Client: The target is a DUF4365 domain-containing protein from Cyanobacteriota: MEAVMKRDLDYFIGERAEHLAIVYLTRSQDLVVERMKADYGLDMLVTILRDKLPTGRVFGVHIKGRDKAFKDIQQEASLVLSDQEKKYFQDLPFPVCVLFFTMDDDRGYYRWLKYPSESNQSLHILENNQWRSLDQEQVSQIIAEVNAWYNRKHQSAA

The starting minibinder is: NKPKFDFYLEFRGDAKIALEMMLELSKIAKSAKSEKEFRKAVKKAEKEFRKKYPDAKFTVRAFVLN

This is the structural model for those sequences.
Amino acid sequence: MEAVMKRDLDYFIGERAEHLAIVYLTRSQDLVVERMKADYGLDMLVTILRDKLPTGRVFGVHIKGRDKAFKDIQQEASLVLSDQEKKYFQDLPFPVCVLFFTMDDDRGYYRWLKYPSESNQSLHILENNQWRSLDQEQVSQIIAEVNAWYNRKHQSAA
Amino acid sequence: NKPKFDFYLEFRGDAKIALEMMLELSKIAKSAKSEKEFRKAVKKAEKEFRKKYPDAKFTVRAFVLN
């Protein structure tokens, strides 16, 4: 007789948040989303397409979720990374955003963890950044900012 | 503080392979002490990746940041 496995709340939240992230990101026809099985908090690697072809341009996604809606996300949401996670994300050579989903209302929010800066300076973990609502326009803005960052890298080539 | 070296990886295929390549290339870019050392290390890494992943379709471009 097989034992019935119990799901706990954290497993359910995590599973649903990853599915919501896929739904929000794949509203764009310019992205390929790959789920990662990394131990270090990189939940997805997203490849940007041009004319339906991969470009080699990527950004990473770290996914957070909770059951209850936010009253004030700027006050209530925190991004706590272990020392191991900080080192891992710092070493990634591409921009990283965080997607945060609330299960009560299926709302999404995002912020940058490693912002695609307009300068040629290296990407750094942002310790303070404001959350924004995640919608189709904001996904397009994320893509535009990552593309602009890669364009500047190309202009710096020797 | 300012990075001196960087790379661009074009890759079609498994994202886990692409991530492995990017992490190695990033390490090389951060540790290299001269352009000659950097370009040599990138070419060595590219050769090893082609041996390890003979079916992978990728290109690597190494460059110096201004």

Consultant: Every structure and binding outcome here is computed, not measured.

Client: The first design swaps binder F to Y at position 7, R to H at 12 and R to E at 61. F7 touches target P93, R12 target P54, and R61 nothing steadily. How does recognition change?

Consultant: Predicted recognition worsens. Y7 and H12 gain hydrogen bonds, but binder Y8 loses its bond to target T55, which may outweigh them.

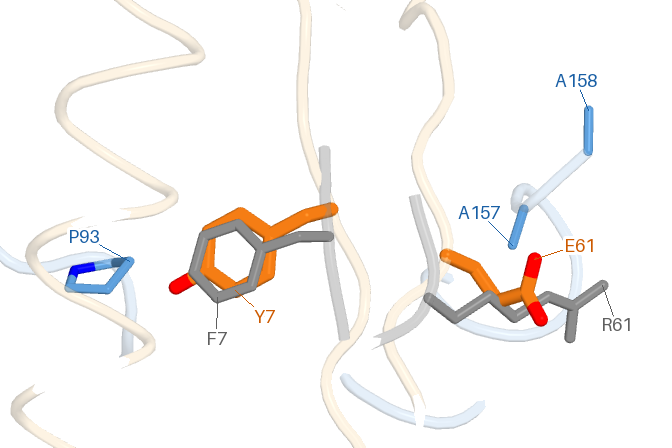
F to Y at 7 and R to E at 61 near target P93 and A157, with old side chains gray, new ones orange and target residues blue. Here and below, any dashes link polar atoms that lie close in one sampled model; the text counts only contacts that most of the models share.

Client: Take Y to Q at position 8, S to F at 26 and L to F at 65. Y8 also packs against target R57, Y150 and H154; S26 meets target P93, and L65 grazes target S156. Is binding tighter?

Consultant: No, it is predicted weaker. Both phenylalanines add contacts and Q8 keeps the T55 bond, so losing the tyrosine's packing may be responsible.

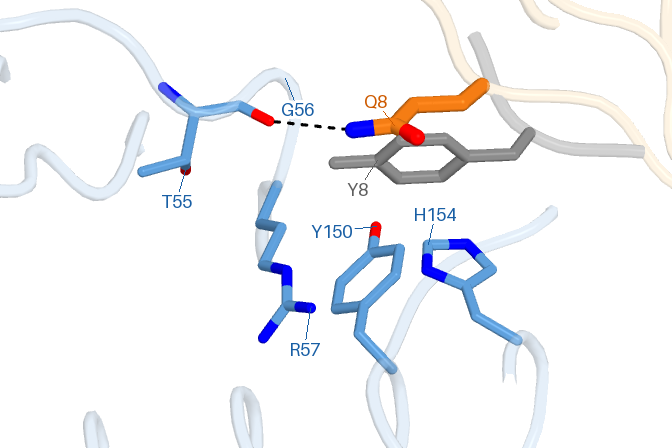
Y to Q at 8, near target R57, Y150 and H154.

Client: Are L to I at position 9, E to D at 10 and V to I at 64 favourable? The originals brush target G56, T55 and G56, and S156, respectively.

Consultant: Strongly unfavourable, by prediction. Those contacts vanish, as does binder Y8's bond to T55; perhaps the binder's strand sits differently.

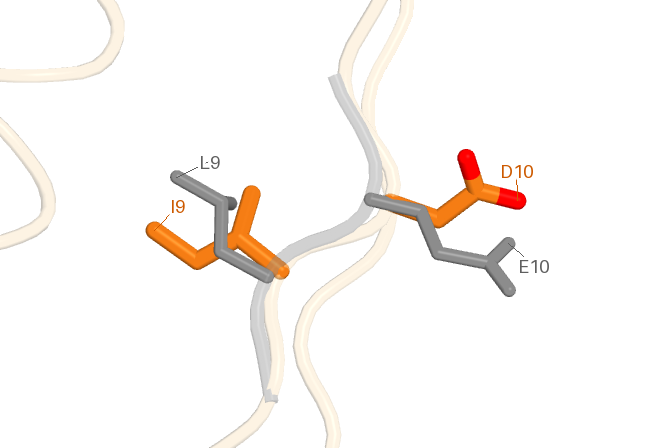
L to I at 9 and E to D at 10, with the old binder overlaid on the new pose.

Client: How do Y to F at position 8, M to Y at 22 and A to P at 56 affect recognition? Y8 bonds to target T55, M22 lies against target V58 and F94, and A56 has no partner.

Consultant: Predicted recognition worsens sharply, with no reliable placement. The missing hydroxyl or crowding at 22 could contribute.

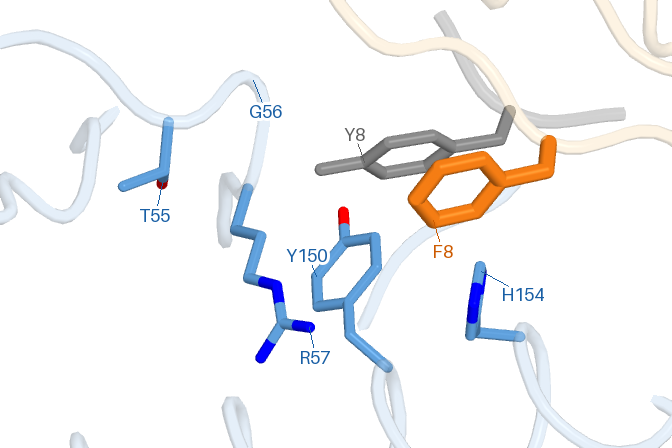
Y to F at 8, near target T55, R57 and Y150.

Client: Do D to R at position 6, Y to A at 8 and K to E at 30 tighten binding? Y8 meets target Y150; D6 and K30 form salt bridges with target K153 and D91.

Consultant: No, predicted binding is far weaker and the placement uncertain. Reversing both charges probably turns attraction into repulsion, while alanine removes the ring.

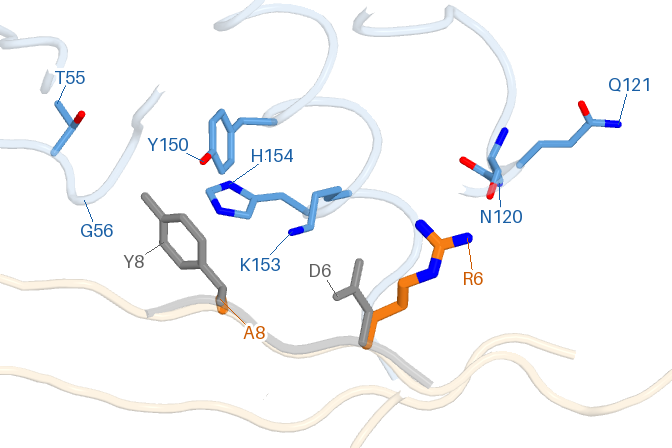
D to R at 6 and Y to A at 8, overlaid on the parent pose near target K153 and Y150.

Client: Are P to N at position 3, R to L at 12 and F to D at 63 favourable? The originals contact target Q121 and S122, P54, and A157, respectively.

Consultant: They look neutral in the prediction. All three contacts disappear, suggesting they are peripheral.

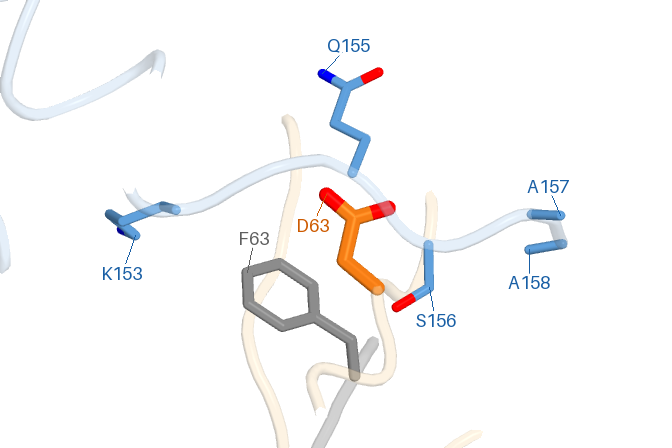
F to D at 63, near target S156 and A157.

Client: What happens to recognition with A to P at position 15, A to N at 18 and K to I at 57? Only A15 touches the target, at E34.

Consultant: Predicted recognition improves greatly, making this the parent sequence. The binder shifts: P15 grazes target E34, L45 and T47, binder N18 and F11 hydrogen-bond to target G56's backbone, and binder K16 pairs with E34. Binder Y8 trades target T55 for R57. Satisfying backbone polar groups plausibly helps, though no swap is isolated.

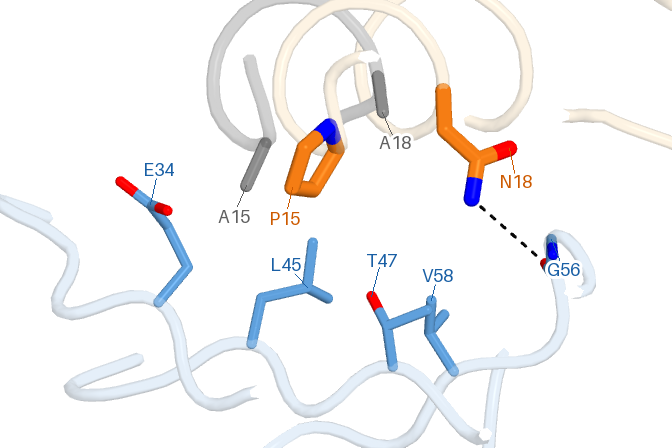
A to P at 15 and A to N at 18, near target E34, L45 and G56.

Client: Is binding tighter with F to L at position 7, P to I at 15 and L to T at 65? The originals meet target P93, the E34 patch and N120, respectively.

Consultant: No, it is predicted much weaker. I15 packs against target E34 and L45, but binder K16's salt bridge goes. Proline may seat the helix better.

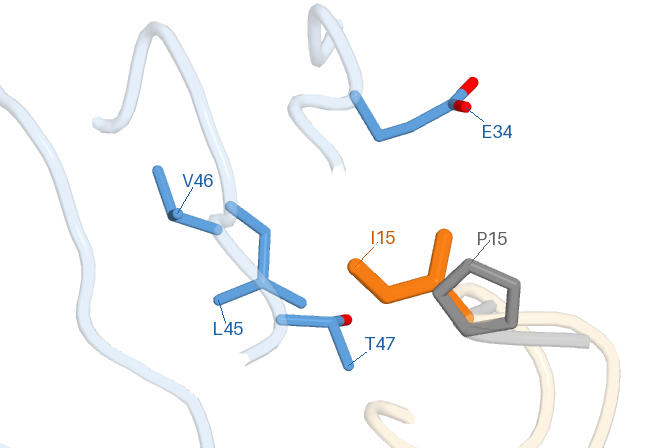
P to I at 15, near target E34, L45 and T47.

Client: Are E to Q at position 10, F to Y at 11 and F to L at 63 favourable? E10 is free, F11 bonds to target G56, and F63 covers target K153, S156 and A157.

Consultant: Unfavourable, as modelled. Q10 bonds to target T55, but Y11 only skims G56 and binder Y8 loses most partners, probably a poor exchange.

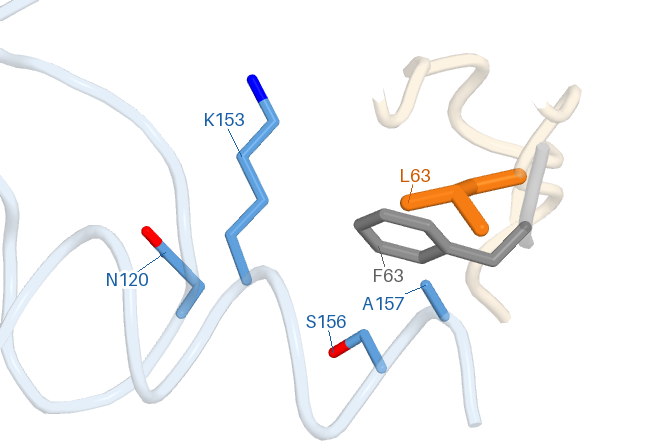
F to L at 63, near target K153, S156 and A157.

Client: How does recognition respond to F to A at position 7, P to G at 15 and L to I at 19? The originals touch target P93, the E34 patch and F94, respectively.

Consultant: It is predicted far worse. I19 keeps F94, but the binder shifts, A7 loses contact and binder D14 nears target E34. Flexible glycine may permit that repulsive arrangement.

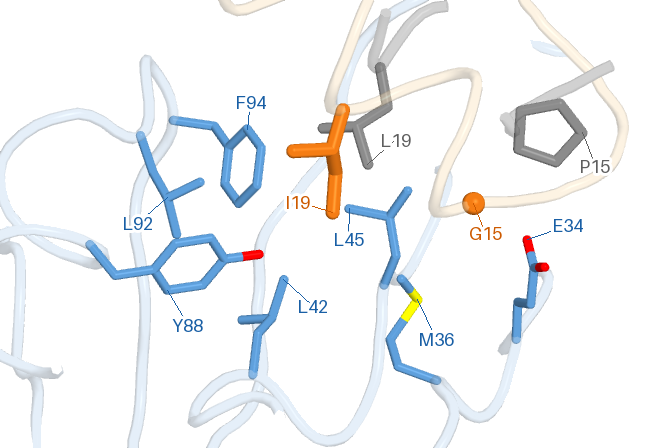
P to G at 15 and L to I at 19, near target E34 and F94.

Client: Do P to A at position 15, N to A at 18 and A to P at 62 strengthen binding? P15 grazes target E34, N18 bonds to target G56, and A62 is free.

Consultant: No, predicted binding falls steeply. A18 cannot make that bond, and binder K16's salt bridge disappears. This suggests the P15 and N18 pair matters, though proline could also disrupt the strand at 62.

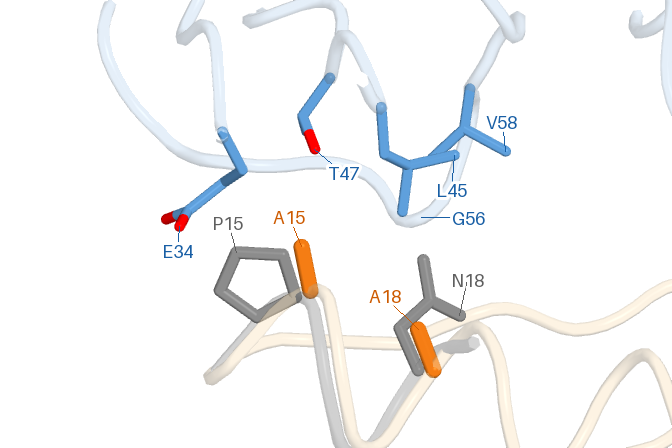
P to A at 15 and N to A at 18, near target E34 and G56.

Client: Are Y to Q at position 8, F to S at 11 and M to N at 22 favourable? Y8 bonds to target R57, F11 to target G56, and M22 covers target V58, P93 and F94.

Consultant: Very unfavourable in the prediction, with no dependable pose. Polar asparagine probably suits that greasy patch poorly, and two rings go too.

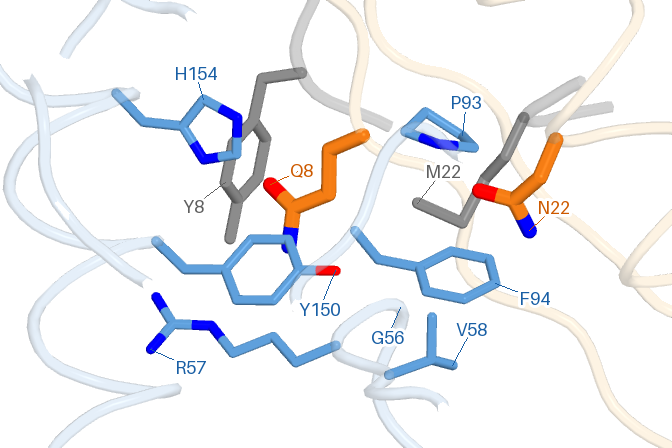
Y to Q at 8 and M to N at 22, near target R57, V58 and F94.

Client: How do Y to R at position 8, F to Y at 11 and L to F at 23 alter recognition? The originals engage target R57, G56 and P93, respectively.

Consultant: Predicted recognition deteriorates badly, leaving the docking uncertain. Arginine may be repelled by target R57 and K153.

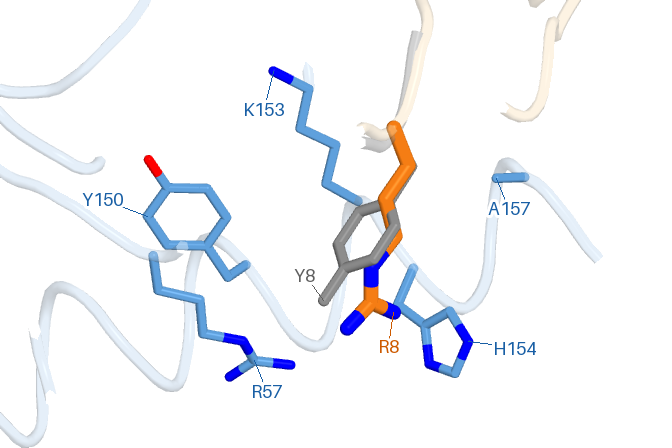
Y to R at 8, overlaid on the parent pose near target R57 and K153.

Client: Is binding tighter with Y to K at position 8, E to F at 10 and K to I at 30? Y8 meets target R57, E10 nothing, and K30 target D91.

Consultant: No, it is predicted far weaker, without a trustworthy pose. Lysine likely faces similar repulsion, and isoleucine cannot form a salt bridge.

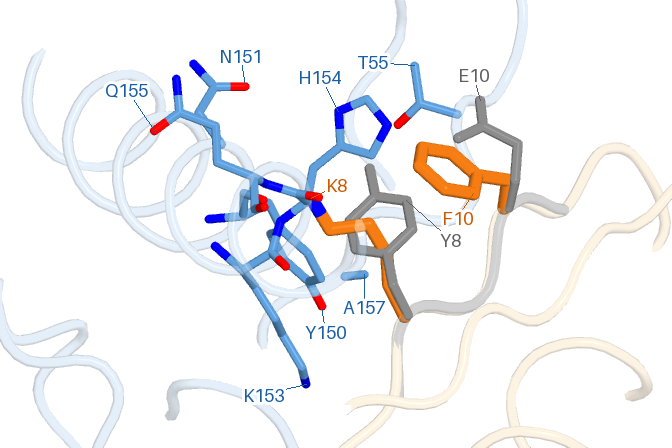
Y to K at 8 and E to F at 10, overlaid on the parent pose near target Y150 and K153.

Client: Are K to Y at position 2, R to M at 12 and N to S at 18 favourable? K2 brushes target Q121, R12 target L53 and P54, and N18 bonds to target G56.

Consultant: Strongly unfavourable, as computed. M12 keeps its light contacts, while Y2 and S18 have none. Serine is probably too short to reach G56.

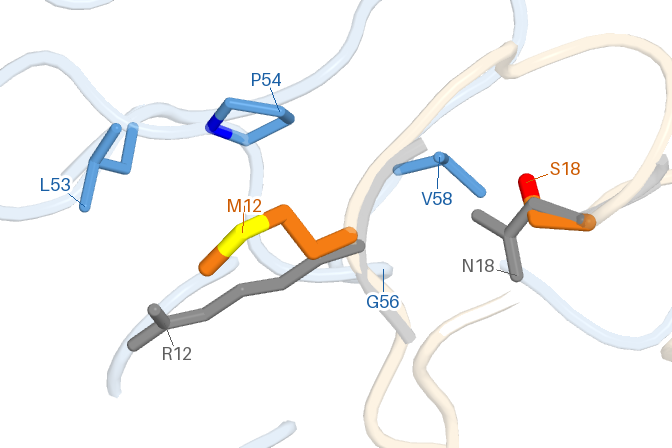
R to M at 12 and N to S at 18, near target P54 and G56.

Client: What about recognition with P to A at position 3, R to N at 12 and R to S at 61? The originals touch target S122, L53 and P54, and A157, respectively.

Consultant: Predicted recognition is essentially unchanged. These contacts fade or vanish, so they seem dispensable.

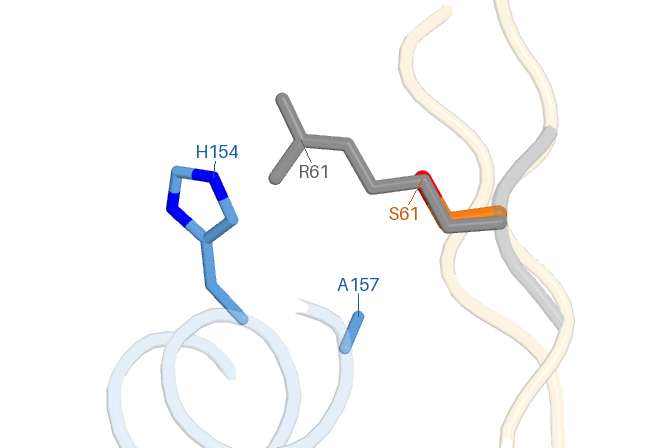
R to S at 61, near target H154 and A157.

Client: Do Y to D at position 8, L to K at 23 and K to P at 30 tighten binding? The originals engage target R57, P93 and D91, respectively.

Consultant: No, predicted binding is much weaker. D8 bonds to target H154, but all three of those partners are lost, and proline may distort the helix.

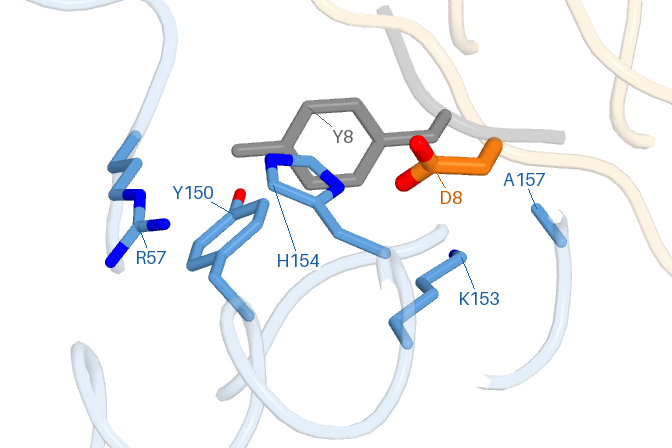
Y to D at 8, near target R57 and H154.

Client: Are Y to L at position 8, R to E at 12 and R to K at 61 favourable? Y8 meets target R57 and Y150, R12 skims target P54, and R61 touches target A157.

Consultant: Unfavourable, by prediction. E12 and K61 keep their contacts, but L8 reaches only target H154 and A157. Greasiness alone apparently cannot replace tyrosine.

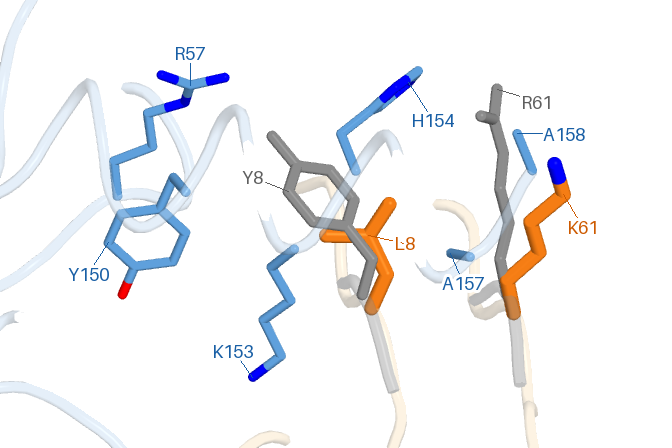
Y to L at 8 and R to K at 61, near target R57, H154 and A157.

Client: How do L to I at position 9, K to M at 16 and A to L at 41 change recognition? Only K16 contacts the target, pairing with E34.

Consultant: Predicted recognition improves, so these swaps are kept. M16 packs against target E34 and M36, perhaps outweighing the lost salt bridge and binder R12's approach to like-charged target R50. I9 and L41 make no steady contact but could help indirectly.

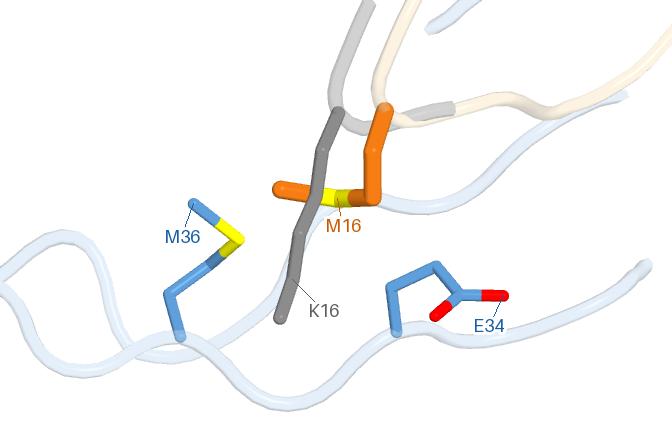
K to M at 16, near target E34 and M36.

Client: Which design is best overall?

Consultant: That one, predicted far better than the start, with a confidently modelled interface: NKPKFDFYIEFRGDPMINLEMMLELSKIAKSAKSEKEFRKLVKKAEKEFRKKYPDAIFTVRAFVLN

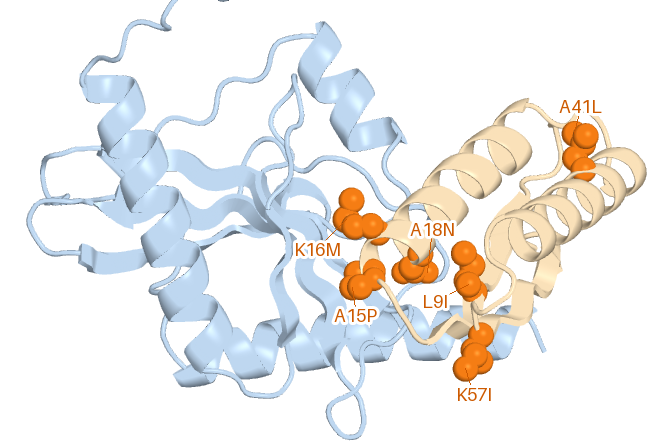
The final complex, target pale blue and binder pale orange, with changed side chains as orange spheres.

Client: What does this target want?

Consultant: The predictions favour binder Y8, its ring against target Y150, K153 and H154 and a hydrogen bond to R57, with binder N18 and F11's backbone bonding to target G56. They favour compact P15 and nonpolar M16 near target E34, and hydrophobic binder L19, M22 and L23 over target L45, V58, P93 and F94. Binder D6 and K30 complement target K153 and D91.

Binder positions 3, 12 and 61 appear tolerant. The predictions argue against replacing Y8 or P15, shortening N18, adding polarity at 22 or 23, or reversing the charges at 6 and 30, though each lesson comes from combined swaps.